The target is a bacterial Tram-like protein. Its binding site is mostly loops, with part of a helix and a strand.

Target sequence: MNILNEAMKVLKLNLKPFDLTNLTKKKTYLCALNDENLLLIYTGKARFINKDAIFINNLANDFDLKYKYFFTKSPLCSKAKHYLEEKGFHIHAIL

Starting minibinder, 63 residues: DEELFKRYLKIVNRMAETGDVDEEKLRRIISTLRRMKRESREFQMIMNIQILIRRAQRLLASQ

A model of the two together, with the target as the first chain:
Amino acid sequence: MNILNEAMKVLKLNLKPFDLTNLTKKKTYLCALNDENLLLIYTGKARFINKDAIFINNLANDFDLKYKYFFTKSPLCSKAKHYLEEKGFHIHAIL
Amino acid sequence: DEELFKRYLKIVNRMAETGDVDEEKLRRIISTLRRMKRESREFQMIMNIQILIRRAQRLLASQ
């Protein structure tokens, strides 16, 4: 099961995959959305840090969707997690 | 057209990155993007266009 399908199953969301290649050159993110929900997934091997959280929030602002989710199996910095939570993200990190 | 979208994406991103915002040009880009959105039949392109419109509108509002 790919990470996008896994994330949607864990979060119990029915979302359509969305290709980010026209919005960012970063290759370590996946996206799915519907009319109310935005899911962003970090797939990189490096620890997700506050700079990355700022990038994710800026990207999410372009979608302007009511509910925002962040999913990762990668190492996640506590500061980055708290930043995204403050911005209204529902964080799901699987160790 | 994906090529035209990519050109507008570069222009809008450069304005945002540099802070050198041409409001008149940005409004014309938004108008053209709205037409392109109405004509598009592809979900991916419709959403890409809508996102770029929102990005451009936010850039205008910050002026």

The site combines the target's hydrophobic Phe18, Leu23, Leu33 and Phe63 with its polar Lys16, Asp19, Asn22, Asn61, Asp62 and Asp64. The binder's third helix covers most of it, while the first helix meets target Asn22. All structures and binding outcomes here are computed, not measured.

## Trial 1

Does mutating glutamate 2 to glycine gain or lose affinity?

Result: Neither; predicted affinity is about the same. Neither residue holds a contact with the target from this first-helix position, and the starting design remains the running best.

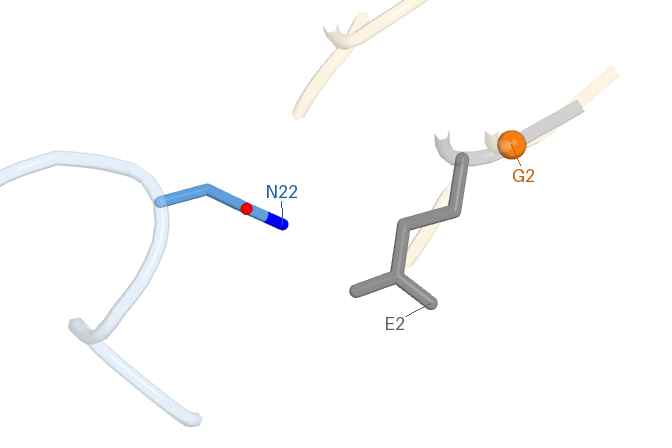
Glutamate 2 (gray) to glycine (orange), with target Asn22 (blue). The close-ups each come from a single predicted structure, whose polar contacts are dashed; the text goes by what most predictions agree on, which may be fewer bonds.

## Trial 2

Would skipping arginine 54 to aspartate mean missing a better binder?

Result: No; predicted binding declines. Arginine hydrogen-bonds to the target's Phe63 backbone and rests against its Asp64. The variant cannot be placed reliably, perhaps because this acidic patch repels aspartate.

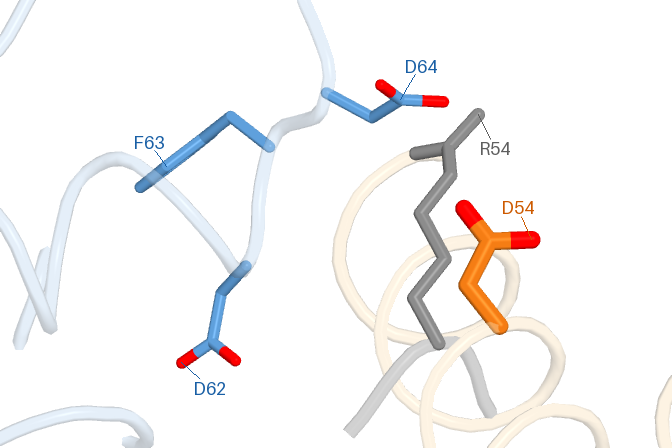
Arginine 54 to aspartate, with target Asp62, Phe63 and Asp64.

## Trial 3

Would phenylalanine 43 to tyrosine, with arginine 54 to methionine, disrupt binding?

Result: Yes, modelled binding weakens. Phenylalanine lies against target Lys16 and Leu33. Adding a hydroxyl there or removing the charge at 54 could be responsible, but the new arrangement is uncertain.

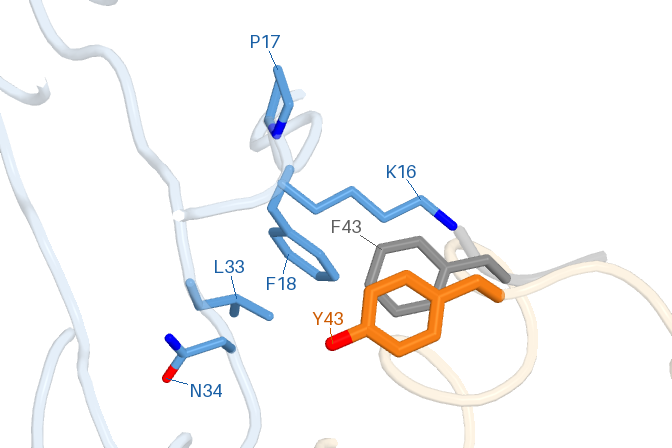
Phenylalanine 43 to tyrosine, with target Lys16, Phe18 and Leu33.

## Trial 4

Would you keep or drop glutamate 2 to tyrosine with glutamine 44 to methionine?

Result: Either way; predicted binding hardly shifts, so the running best stays. Glutamine contacts target Phe18 and hydrogen-bonds to the Asp19 backbone. Methionine loses that bond but meets target Lys16, Phe18 and Leu33, which may compensate. Tyrosine only grazes target Asn22.

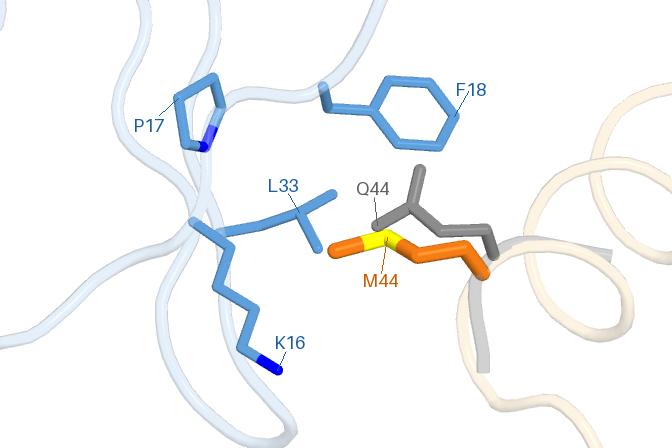
Glutamine 44 to methionine, the old binder overlaid on the new pose, with target Lys16, Phe18 and Leu33.

## Trial 5

What are glutamine 44 to lysine and isoleucine 51 to tyrosine likely to do?

Result: Greatly diminish predicted binding. Isoleucine nestles among target Phe18, Leu23, Asp62 and Phe63. With two mutations and no dependable model of the complex, the cause is unresolved.

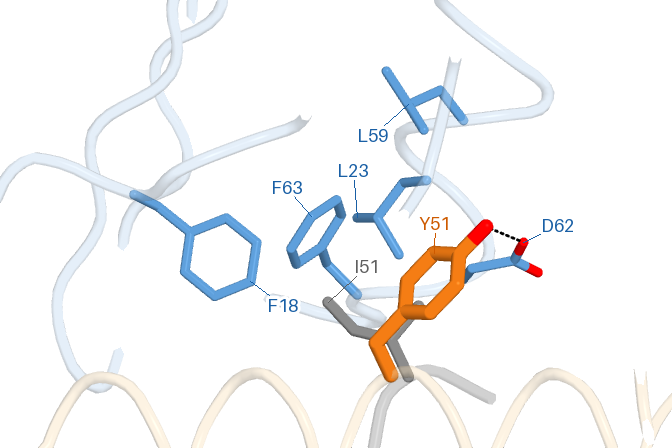
Isoleucine 51 to tyrosine, with target Phe18, Leu23 and Phe63.

## Trial 6

Does the phenylalanine 43 to valine variant gain or lose affinity?

Result: It loses predicted affinity. Its placement is uncertain, but valine is plausibly too short to replace the ring against target Lys16 and Leu33.

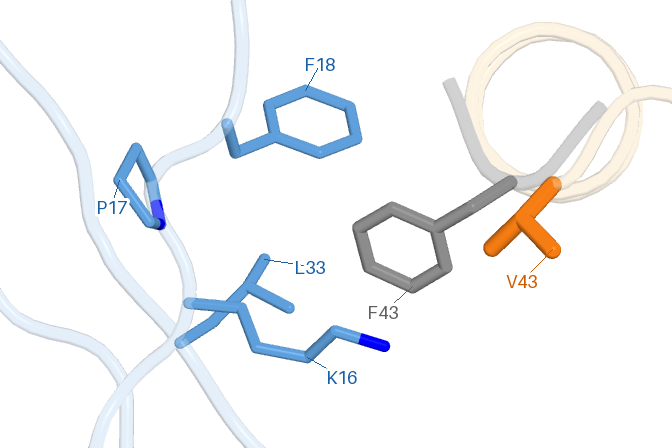
Phenylalanine 43 to valine, with target Lys16 and Leu33.

## Trial 7

Would dropping asparagine 48 to serine mean missing an improvement?

Result: No, it is predicted to bind about the same. Asparagine only brushes target Phe18, Asn22 and Leu23, and serine just Phe18, so little seems at stake.

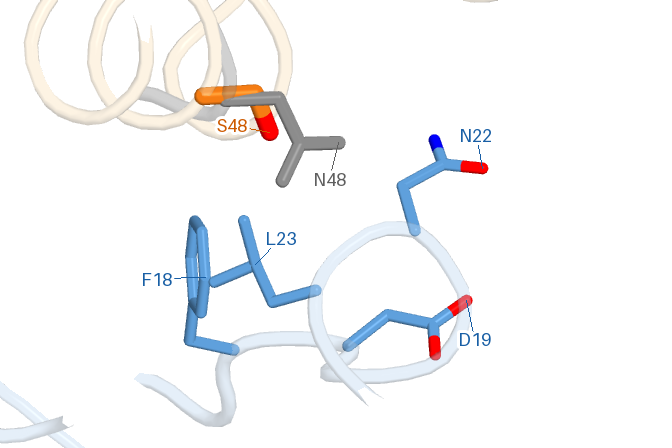
Asparagine 48 to serine, with target Phe18, Asn22 and Leu23.

## Trial 8

Would alanine 16 to glycine, with arginine 54 to histidine, disrupt binding?

Result: No, predicted binding improves, and both mutations enter the running best. Histidine stays against target Asp64 and shifts the backbone hydrogen bond from target Phe63 to Asp62. Binder position 16 makes no lasting target contact, so histidine is the likelier contributor, though neither is tested alone.

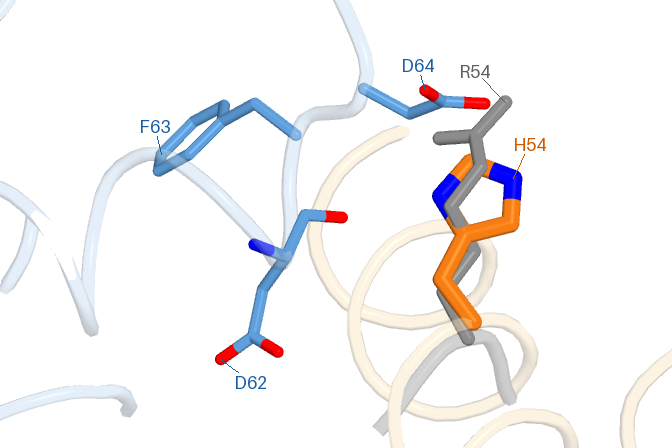
Arginine 54 to histidine, with target Asp62, Phe63 and Asp64.

## Trial 9

Would you keep or drop isoleucine 51 to asparagine with histidine 54 to arginine?

Result: Drop them; computed binding suffers badly, and no reliable pose emerges. Polar asparagine probably suits target Phe18, Leu23 and Phe63 poorly, and losing histidine may add to the cost.

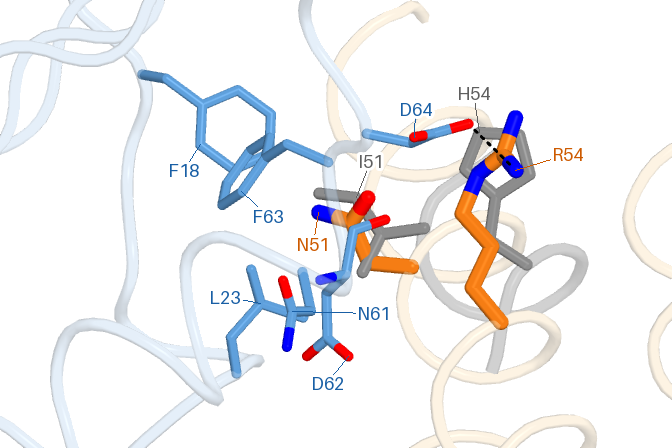
Isoleucine 51 to asparagine and histidine 54 to arginine, with target Phe18, Leu23, Asp62 and Phe63.

## Trial 10

What are glutamate 39 to glycine and methionine 47 to valine likely to do?

Result: Greatly enhance predicted binding; both are carried forward. Valine keeps methionine's contacts with target Phe18 and Leu33 and adds Phe63, suggesting that a compact, branched side chain fits this hydrophobic patch. Position 39, in the binder's second helix, holds no target contact before or after, but could contribute indirectly.

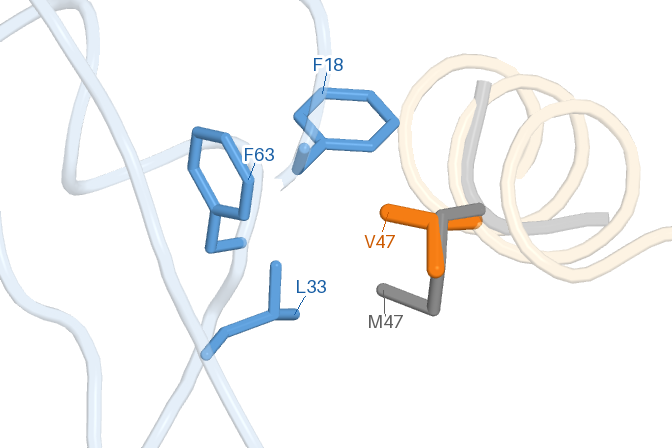
Methionine 47 to valine, with target Phe18, Leu33 and Phe63.

## Trial 11

Does isoleucine 51 to tyrosine, alone, gain or lose affinity?

Result: Neither; predicted affinity holds roughly level, and the running best keeps isoleucine. Tyrosine trades contact with target Phe18 for a hydrogen bond to the target's Leu59 backbone, while binder Leu9 leaves target Asn22. This casts suspicion on the lysine in trial 5, although the surrounding design differs.

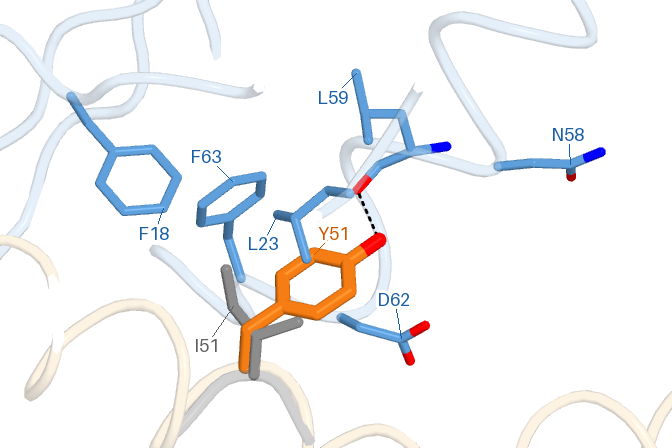
Isoleucine 51 to tyrosine, with target Phe18, Leu59 and Phe63.

## Trial 12

Would skipping glutamine 44 to lysine with arginine 58 to glutamine mean missing a better binder?

Result: No; predicted binding declines sharply. Lysine only skims target Phe18 and Asp19, without the backbone hydrogen bond. Position 58 loses its salt bridge to target Asp62 and its bond to the Asn61 backbone, and binder His54 also loses its hydrogen bond. Either mutation could be costly.

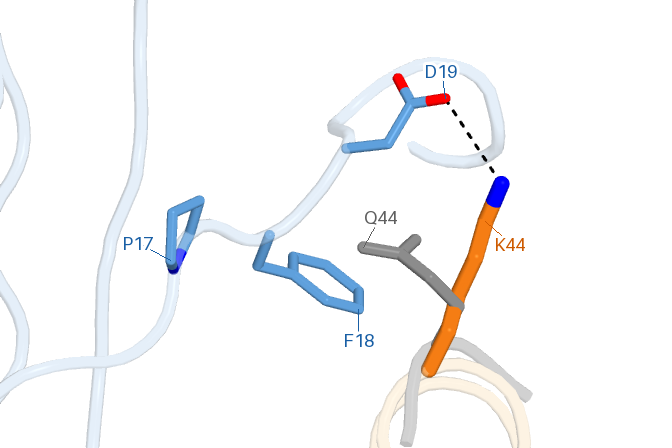
Glutamine 44 to lysine, with target Phe18 and Asp19.

## Trial 13

Would glutamine 50 to arginine disrupt binding?

Result: No, it enhances modelled binding and joins the running best. Glutamine makes no stable contact, whereas arginine lightly touches target Leu33, Phe63 and Leu65. Binder His54 moves its backbone hydrogen bond from target Asp62 to Asn61, which binder Arg58 releases. The gain may reflect this rearrangement or added positive charge near the target's aspartates.

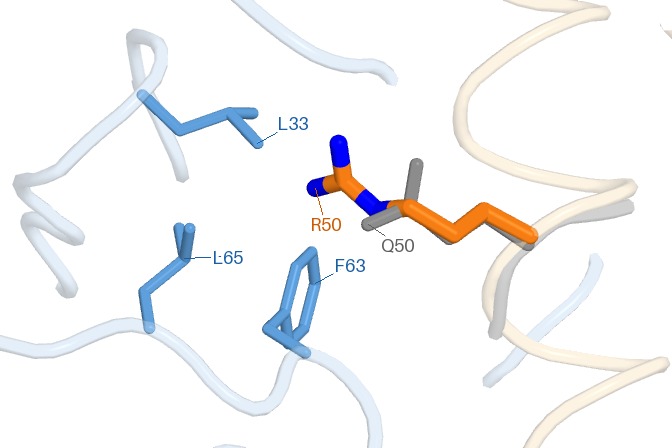
Glutamine 50 to arginine, with target Leu33, Phe63 and Leu65.

## Trial 14

Would you keep or drop leucine 9 to isoleucine with glutamine 44 to serine?

Result: Drop them; predicted binding falls steeply. Serine seems too short to bond to target Asp19 and scarcely reaches Phe18. Isoleucine still meets target Asn22, but binder Phe5 no longer does, and binder His54 loses its hydrogen bond, so serine may not be the only cause.

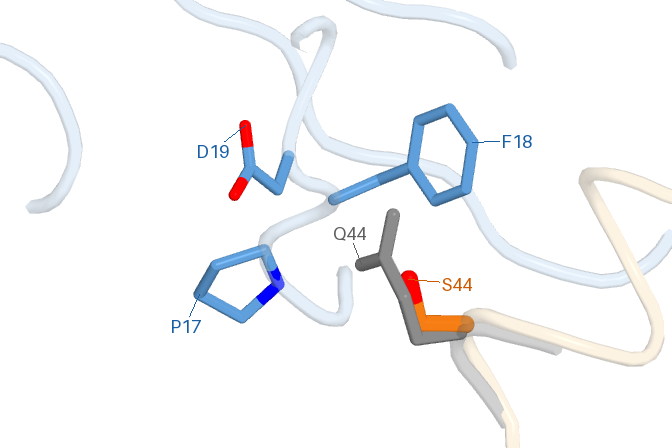
Glutamine 44 to serine, with target Phe18 and Asp19.

## Trial 15

What is glutamine 44 to histidine likely to do?

Result: Diminish predicted binding. Histidine still lies against target Phe18 and Asp19, but bonds to the backbone of Pro17 instead of Asp19. Binder His54 also loses its bond to target Asn61, suggesting that the rigid ring seats the helix less well.

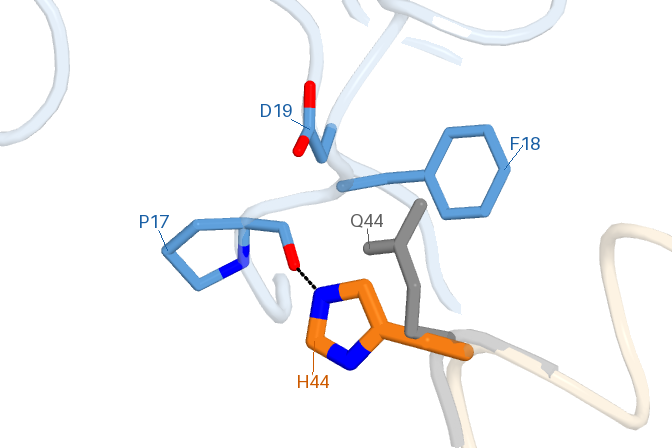
Glutamine 44 to histidine, with target Pro17, Phe18 and Asp19.

## Trial 16

Does lysine 6 to tyrosine, with arginine 58 to proline, gain or lose affinity?

Result: It loses computed affinity. Tyrosine meets target Asn22 more fully than lysine does, but binder Phe5 loses that contact. Proline gives up arginine's light touch on target Asn61 and Asp62 and may distort the third helix.

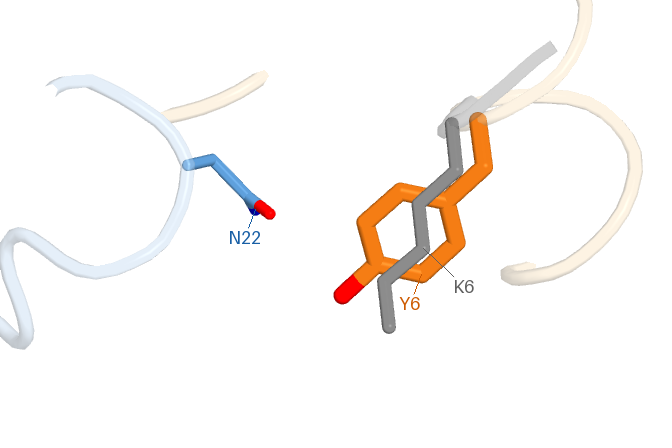
Lysine 6 to tyrosine, with target Asn22.

## Trial 17

Would dropping phenylalanine 43 to methionine with arginine 50 to valine mean missing an improvement?

Result: No; predicted binding is far weaker, with no trustworthy pose. The pair removes both the ring against target Lys16 and Leu33 and the arginine favored in trial 13, and both losses may matter.

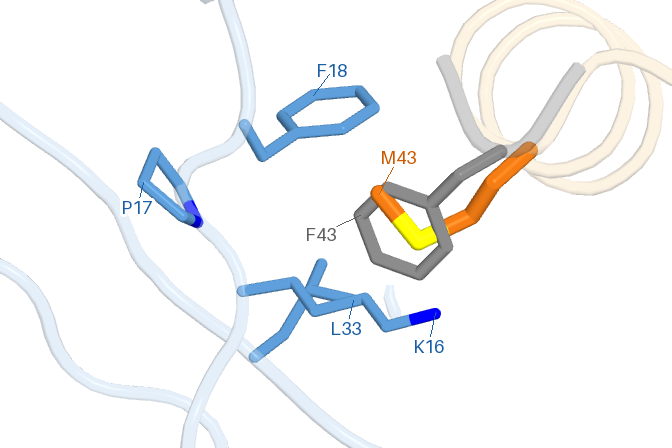
Phenylalanine 43 to methionine, with target Lys16 and Leu33.

## What does this target want from a binder?

The best design overall comes from trial 13 and is predicted to bind far better than the start, with a confidently modelled interface. It carries alanine 16 to glycine, glutamate 39 to glycine, methionine 47 to valine, glutamine 50 to arginine and arginine 54 to histidine.

Final sequence: DEELFKRYLKIVNRMGETGDVDEEKLRRIISTLRRMKRGSREFQMIVNIRILIHRAQRLLASQ

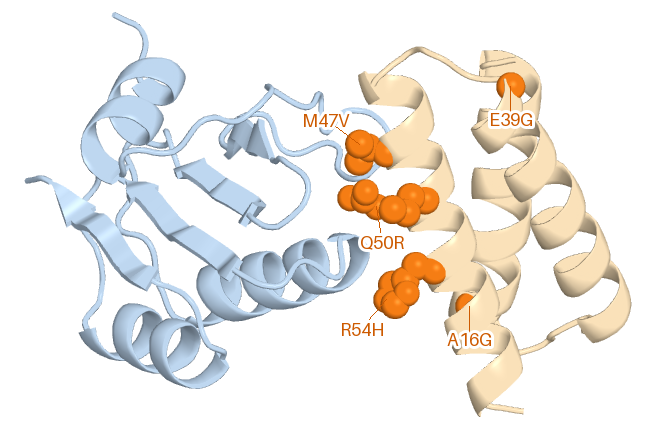
The final complex, target pale blue and binder pale orange, with side chains that differ from the start as orange spheres.

The predictions favor a third helix with a hydrophobic center: Phe43 against target Lys16 and Leu33, compact Val47 among target Phe18, Leu33 and Phe63, and Ile51, or the comparable tyrosine, against target Leu23 and Phe63. Around it, they favor binder Gln44 and His54 hydrogen-bonding to the target backbone, and arginine at 50. Support for Val47 and His54 comes only from paired mutations, as does the apparent tolerance of methionine at 44. Binder Arg55 forms a salt bridge with target Asp62, though it is never varied, and binder Phe5 and Leu9 cover target Asn22.

Single mutations argue against valine at binder position 43, histidine at 44 and aspartate at 54. Less certainly, paired mutations disfavor tyrosine or methionine at 43, lysine or serine at 44, valine at 50, asparagine at 51, methionine at 54, and glutamine or proline at 58.